The binder covered a patch of the UPF0225 protein CJA_3807, from Pseudomonadota, where several strands, a long loop and part of a helix met. Aromatic side chains shared this surface with polar and charged ones. All structures and effects described here are a model's predictions, plausible but never checked by experiment.

Target sequence: MNNLLCPCGSRLNYSICCQPLHQGTPAANPEALMRSRYSAFVLRLGDYLLQSWHSSTRPISLSLENSPDWRGLQVLSASQQQDHGKVHFRAVYREGTHWGFLQEESDFVREQGHWYYLHGTTREGQLKPGRNDPCLCGSGRKFKLCCG

Starting minibinder, 80 residues: GEKIIYLEKLDGEIIEVSERRANFYMHFLFAELAQKVEEMGFEEEERVKELLEILRSAKDFDTFEKAYRELVAVVKKLKQ

In silico complex, binder last:
């Protein structure tokens, strides 16, 4: 079994981080669900994304063909109050020689033991990483020595 | 070249939607608007229901954009 790091940036192997959630284990909290959905976008697990999306806001289908080339995730804050959760995150992507981000303040609800993505306020923008900055991918290496 | 589409959201915020990612982005715009409409209690209004179904099932951003703009306008009228 290969020791692949989870795409979500937890620094855990996928097999003990998001994979159990992708296989049916309920997320323990909103941040765990959000990380598992980010990993699902990276891995193009469309069925999981729809299953973890609350039915009141779920699209009929989800196209992943034009998804960004996701390169890293930053959880900025997370909170839970009873069956409601909020996660504020920034996901970075690469487009040729340019970098962009999608940032979202997401709301989650728990119903019958399962957390669901409800909706979020999203925005996107551009990033210009410095050569000596930590790489946007989350490797811990300088940008010039990793993705630069 | 890449086209930028400007949308006014229900709260008045104007956002930029790149043509290249428009079909991906529309799913999240739908989720946000659908939730706000439900919070305001307008989800059962006949035209609102029709527009929400168009948004939920849209397969291209051109169809989505027209319905989105109309739904925002309809909801603003209902708020007055």

The binder's first helix supplied most of the interface. Its F24 and F28 rested against target F41 and neighbouring aromatics, while its R20 and R21 paired with target glutamates. From the second helix, binder R56 reached the target's loop. Each step altered the working design, meaning the best one so far. Below, residues belong to the binder unless marked as the target's.

## Step 1: Y25T

Taken alone, Y25T was predicted to give about the same affinity as the starting design. In the first helix, tyrosine had lain against target L102 and T122, whereas threonine hydrogen-bonded to target E124. The new bond may have offset the lost packing. The mutation was not kept.

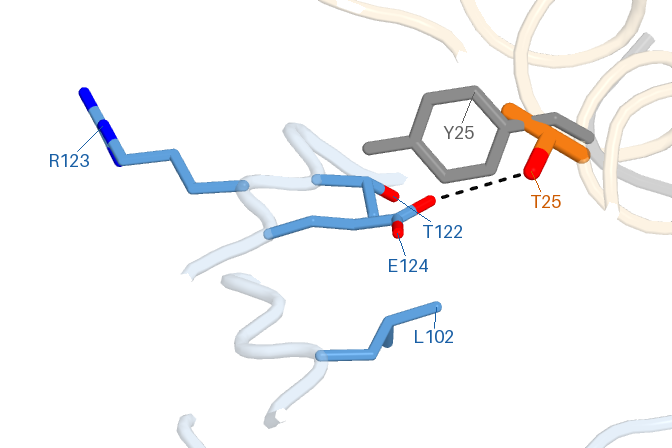
Y25T near target L102, T122 and E124, with the old side chain gray, the new one orange and target residues blue. Each close-up shows one of several predicted models, with close polar atoms joined by dashes; the text goes by what most predictions agree on, which may be fewer bonds.

## Step 2: K9Q and S57H

What K9Q and S57H produced was essentially unaltered predicted binding. Position 9, in the first strand, lost its faint contact with target T121 and T122, while H57 in the second helix settled against target I60, which serine had only grazed. The working design stayed the same.

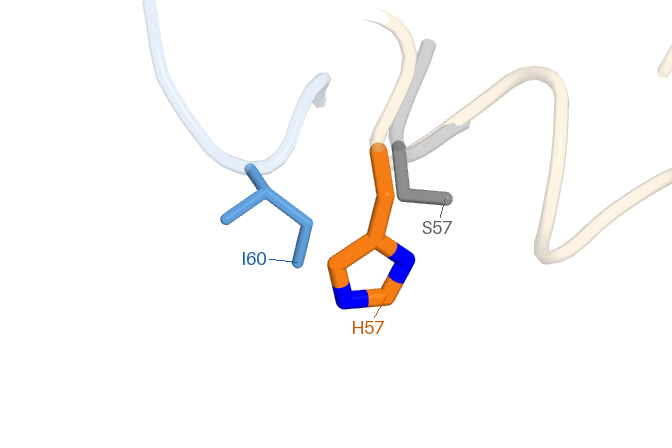
S57H beside target I60.

## Step 3: R20N and E32I

Swapping in R20N and E32I left a far weaker predicted binder, with no reliable placement on the target. Asparagine could not preserve the salt bridge from R20 to target E95, and isoleucine put a branched hydrocarbon where E32 had skimmed target H119, G120 and T121. Either change could have been responsible, and both were dropped.

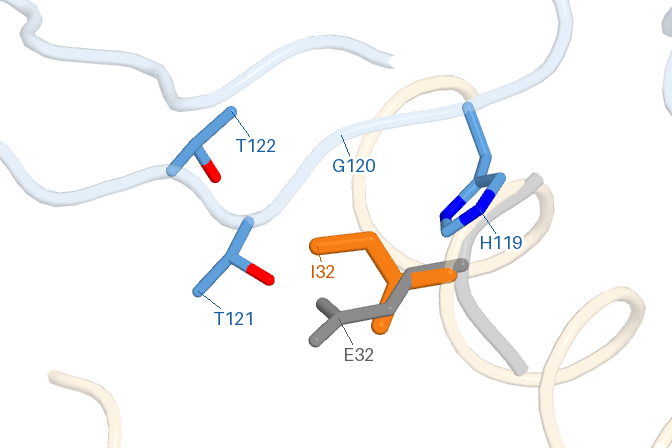
E32I, laid onto the earlier design's pose, near target H119, G120 and T121.

## Step 4: E32S and A34L

The variant with E32S and A34L was expected to bind far less tightly than the working design. Both first-helix positions had made only light contact, E32 with target H119 to T121 and A34 with target S56 and T57. Leucine may have crowded the loop, but no trustworthy complex emerged to show it.

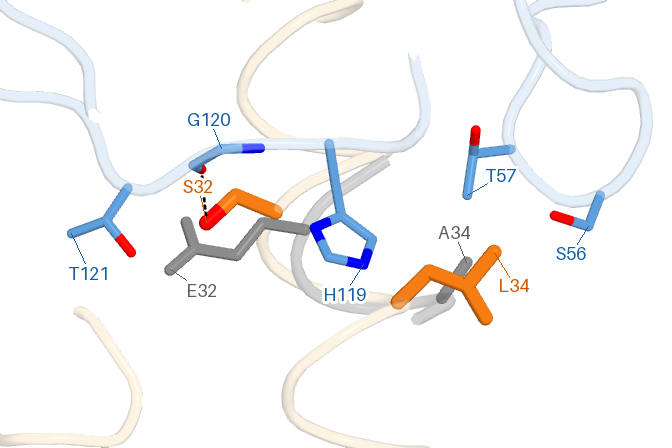
E32S and A34L with target S56, T57 and H119 to T121.

## Step 5: S18H and F30W

Together, S18H and F30W produced much weaker predicted binding and an uncertain binding position. S18, in the second strand, had lacked a steady partner, while F30 in the first helix had leaned on target T57. The larger tryptophan might not have fitted there, though its effect was not separated from the histidine's.

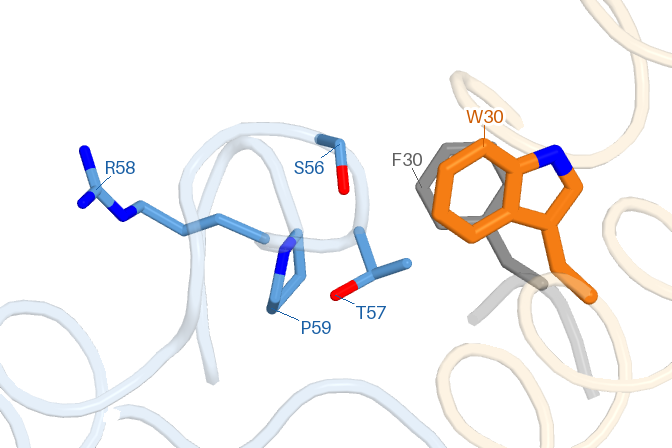
F30W beside target S56, T57, R58 and P59.

## Step 6: R21K and A31Y

Introducing R21K and A31Y made the binder far weaker in the model, which could no longer place it with confidence. A31 had nestled against target W53, T57 and H119, probably leaving little room for tyrosine. Lysine kept the charge of R21 but may not have reproduced its bonds to target Y93, E95 and E124.

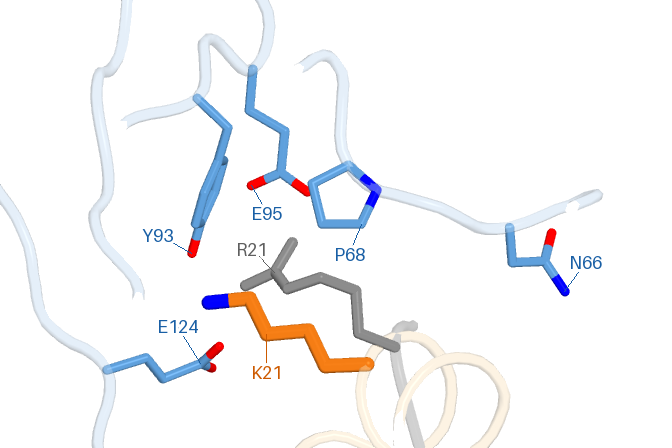
R21K, laid onto the earlier design's pose, near target Y93, E95 and E124.

## Step 7: R21L and Y25M

The variant with R21L and Y25M was predicted to bind far more tightly than the working design. Leucine gave up arginine's hydrogen bond to target Y93 and salt bridges to target E95 and E124, and instead packed against target P68, Y93 and E124. Methionine retained tyrosine's contacts with target L102 and T122.

Nearby, S18 gained hydrogen bonds to target E124 and R20 to the backbone of target N66, while F24 lost touch with target S67 and P68. Exposed salt bridges compete with water, so covering nonpolar surface may have been worth more, although neither mutation could be credited alone. Both entered the working design.

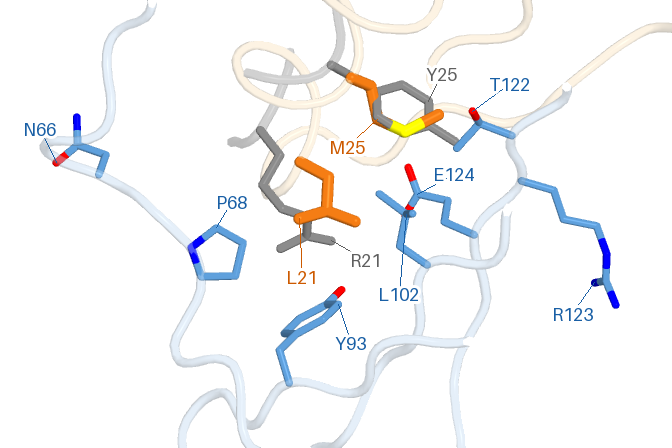
R21L and Y25M among target P68, Y93, L102, T122 and E124.

## Step 8: L21D and E38W

What L21D and E38W produced was far weaker computed binding, without a dependable complex. Aspartate put a negative charge where leucine had met target P68, Y93 and the acidic E124, a likely mismatch. The bulky tryptophan, replacing a glutamate that had brushed target S56, may also have contributed.

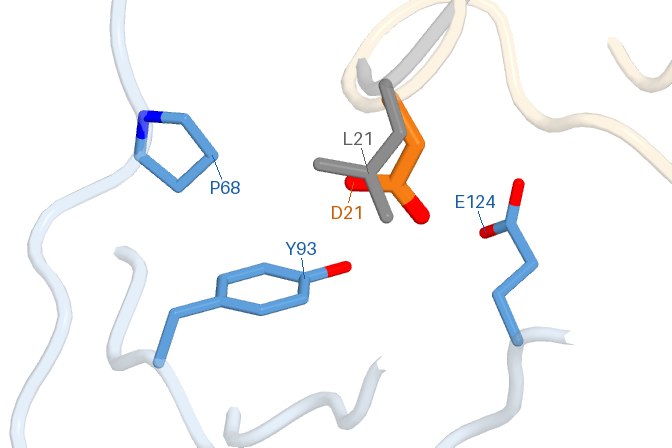
L21D, laid onto the earlier design's pose, near target P68, Y93 and E124.

## Step 9: E38K

Swapping in E38K left a stronger predicted binder. Late in the first helix, lysine only grazed target S56, just as glutamate had, so the contacts did not explain the gain. E38K joined R21L and Y25M in the working design.

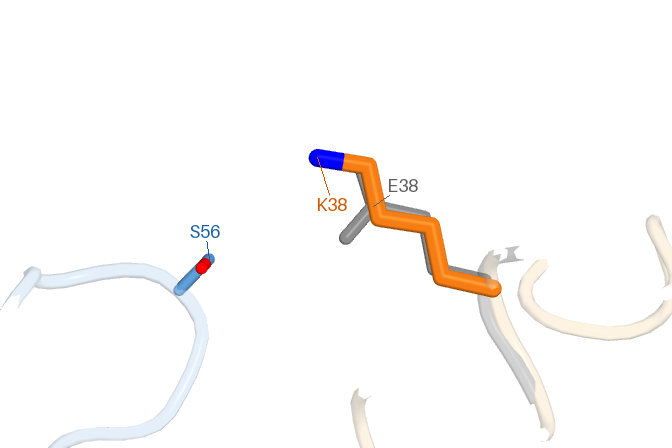
E38K beside target S56.

## Step 10: L21R and Y68F

Taken together, L21R and Y68F were expected to loosen binding. Arginine recovered its bonds to target Y93, E95 and E124, but S18 lost a hydrogen bond to target E124, F24 and M25 left target L102, and E2 approached the like-charged target E95. Position 68, in the third helix, had no steady target contact either way, making arginine the likelier cause. Neither mutation was kept.

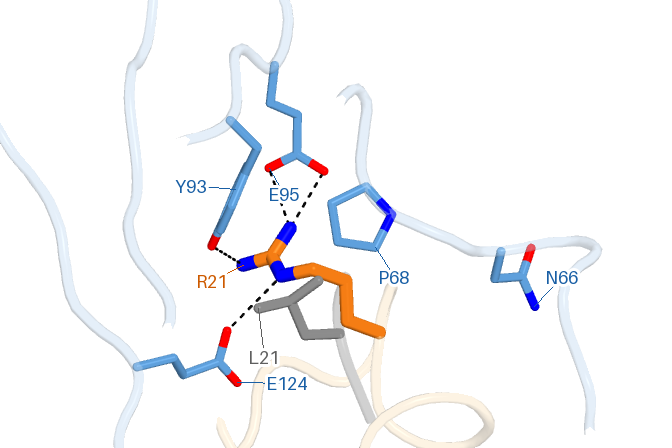
L21R among target P68, Y93, E95 and E124.

## Step 11: H27E

H27E produced much weaker binding in the model. Glutamate still lay against target W53, P59 and L62, but lacked histidine's hydrogen bond to the backbone of target S63. R56 also lost its contact with target P59 and its backbone bond to target I60. This largely nonpolar site probably offered little compensation for taking a carboxylate out of water.

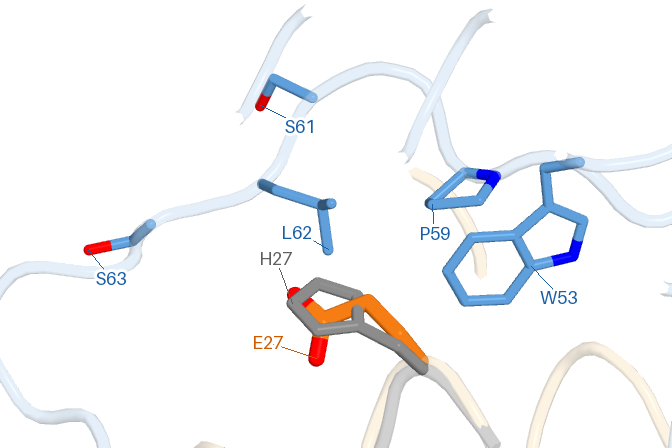
H27E with target W53, P59, L62 and S63.

## Step 12: M26N

With M26N swapped in, the binder was predicted to be far weaker. Methionine had made only glancing contact with target S63, and asparagine had no steady partner. Yet H27 lost its bond to target S63, and R56 its packing on target P59 and backbone bond to target I60. Asparagine favors helices less than methionine does, so the damage may have been indirect.

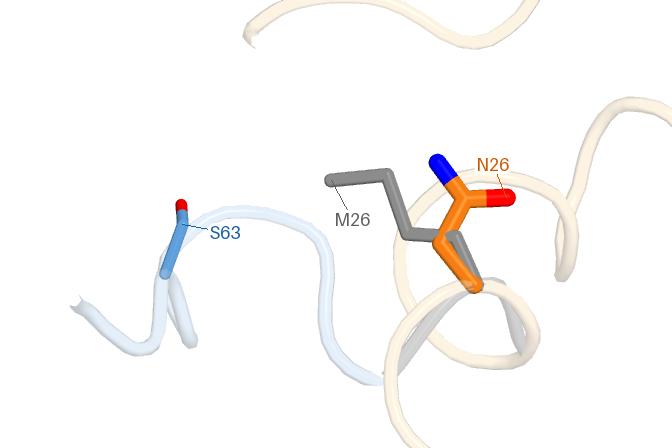
M26N beside target S63.

## Step 13: R20K

Taken alone, the R20K variant was expected to bind about as tightly as the working design. Lysine preserved both the packing and the salt bridge with target E95, suggesting that either positive side chain could serve. R20 remained.

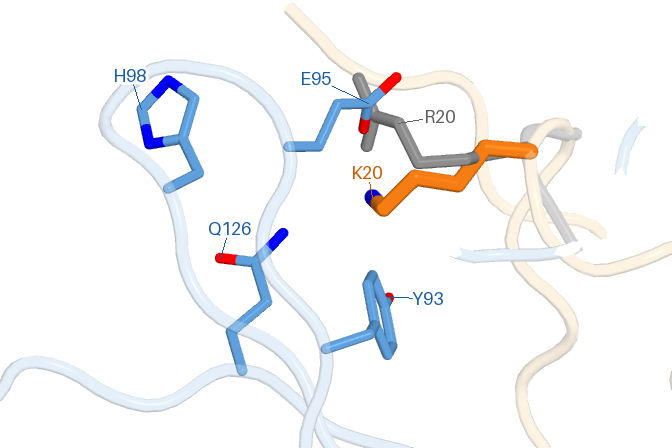
R20K near target Y93, E95 and H98.

## Step 14: R56E

What R56E produced was a large fall in predicted affinity. Arginine had hydrogen-bonded to the backbone of target S55 and R58, rested on target P59 and I60, and bonded backbone to backbone with the latter. Glutamate kept only the packing against target I60, and H27 and F30 lost loop contacts too. An acidic side chain cannot donate hydrogen bonds to backbone carbonyls, which probably explained part of the loss.

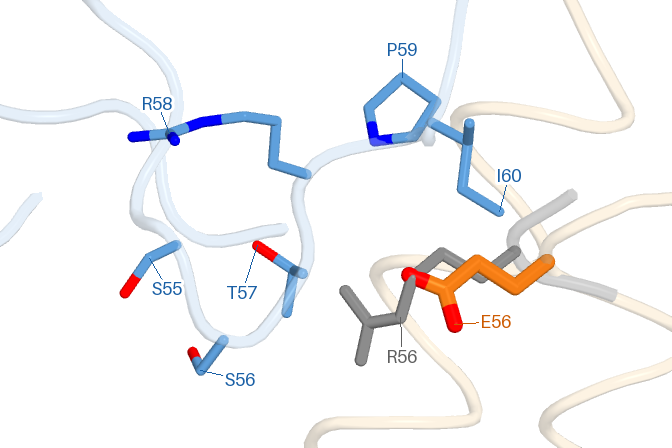
R56E alongside target S55 to I60.

## Step 15: K9I and R20L

Swapping in K9I and R20L left an about equally good predicted binder. Leucine traded the salt bridge for packing against target Y93 and E95, while I9 merely brushed target R123. That arginine gained contact with binder I15 and a salt bridge with binder E32, though H27 left target W53. The salt bridge at position 20 thus appeared replaceable. The working design was unchanged.

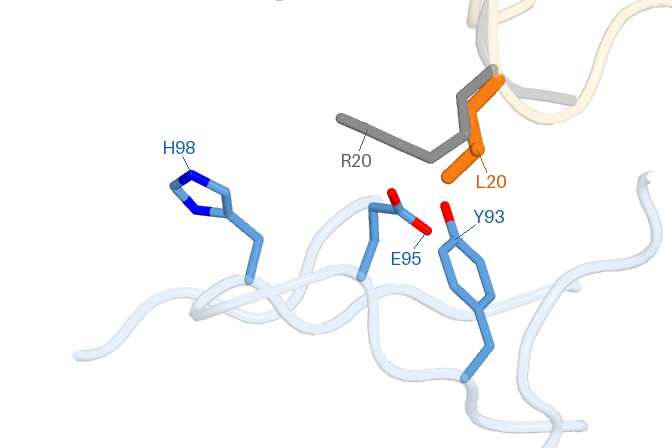
R20L near target Y93, E95 and H98.

## Step 16: R56Q

On its own, R56Q was predicted to make binding less tight. Glutamine kept most of arginine's loop contacts but lost the hydrogen bond to target S55, and H27 lost its bond to target S63. The penalty was smaller than with glutamate, plausibly because an amide can still donate hydrogen bonds.

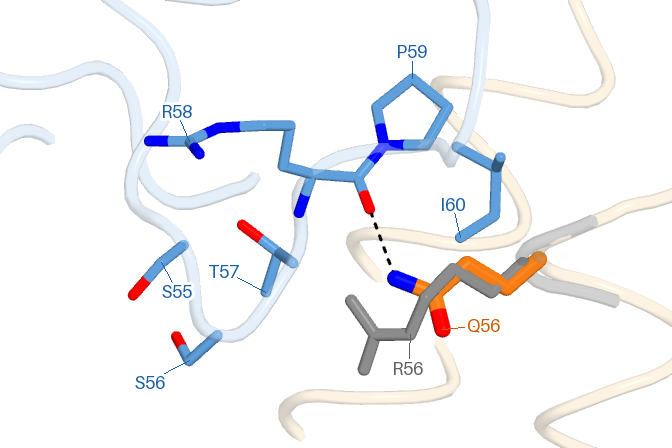
R56Q alongside target S55 to I60.

## Step 17: L21E

L21E produced far weaker predicted binding, and the binder's position became unreliable. Leucine had sat against target P68, Y93 and E124, with target E95 nearby, so glutamate probably met both repulsion and unsuitable nonpolar surface. This single mutation supported the suspicion about aspartate in step 8.

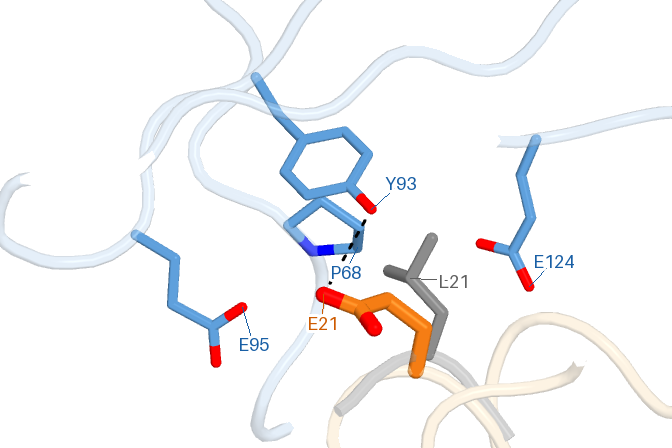
L21E, laid onto the earlier design's pose, near target P68, Y93, E95 and E124.

## Step 18: E2S and R20E

Introducing E2S and R20E left a much weaker binder in the model. E20 still touched target E95, but the salt bridge was gone, while loop position 2 lost only a slight contact with target Q126. Since uncharged leucine had been tolerated at position 20, placing two acids together seemed the likelier cause.

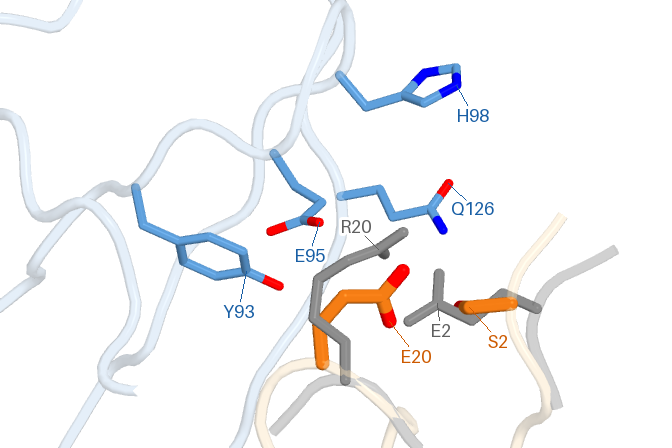
R20E and E2S with target Y93, E95, H98 and Q126.

## Step 19: S18D and M40L

The variant with S18D and M40L was expected to bind less tightly than the working design. Aspartate kept the backbone hydrogen bond to target E124 but replaced serine's side-chain bond with a nearby like charge. Position 40, in the first helix, had no steady target contact, so repulsion was the more plausible explanation. Neither mutation was kept.

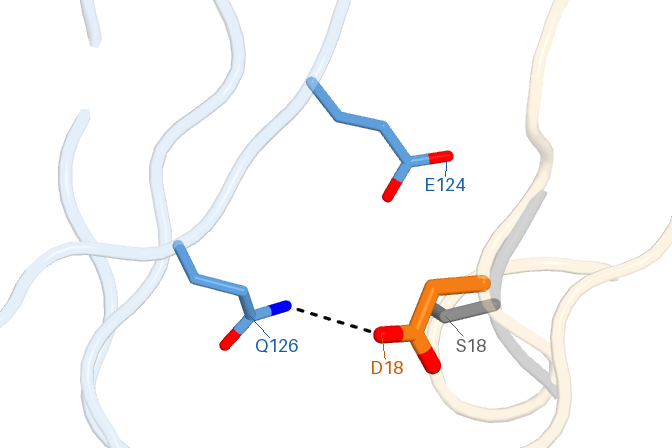
S18D near target E124 and Q126.

## What this target wanted

The best design carried R21L, Y25M and E38K, and was predicted to bind far more tightly than the start, with a confidently modelled interface.

Final sequence: GEKIIYLEKLDGEIIEVSERLANFMMHFLFAELAQKVKEMGFEEEERVKELLEILRSAKDFDTFEKAYRELVAVVKKLKQ

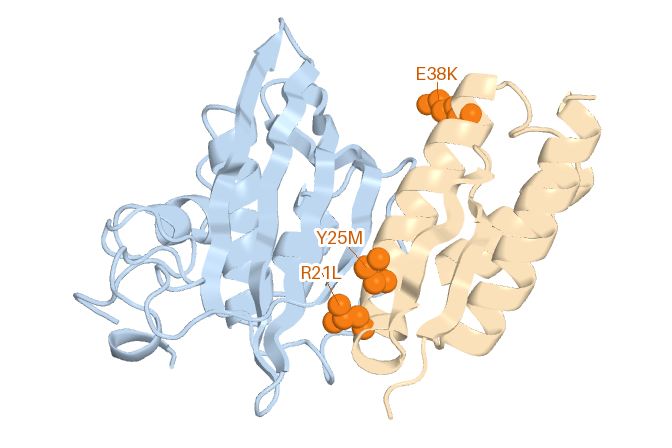
The final complex, with the target pale blue, the binder pale orange and side chains that differ from the start as orange spheres.

The predictions favored a first helix with a largely nonpolar face. The aromatic F24 and F28, never varied, together covered target F41, W53, W70, L102 and Y117, and the hydrophobic L21 and M25 extended that face to target P68, Y93 and T122. Hydrogen-bonding side chains flanked it: H27 and R56 held the backbone of the target's loop, and S18 engaged target E124. Position 20 accepted arginine, lysine or, alongside K9I, leucine. Lysine was preferred to glutamate at 38, for no evident structural reason.

The predictions disfavored acids at binder positions 21, 27 and 56, and probably at 18 and 20, which faced target glutamates. They also disfavored glutamine at 56 and asparagine at 26, even though M26 scarcely met the target. Larger side chains at 30, 31 and 34 appeared only in pairs of mutations that fared badly, so keeping F30 and the two small alanines was the cautious choice.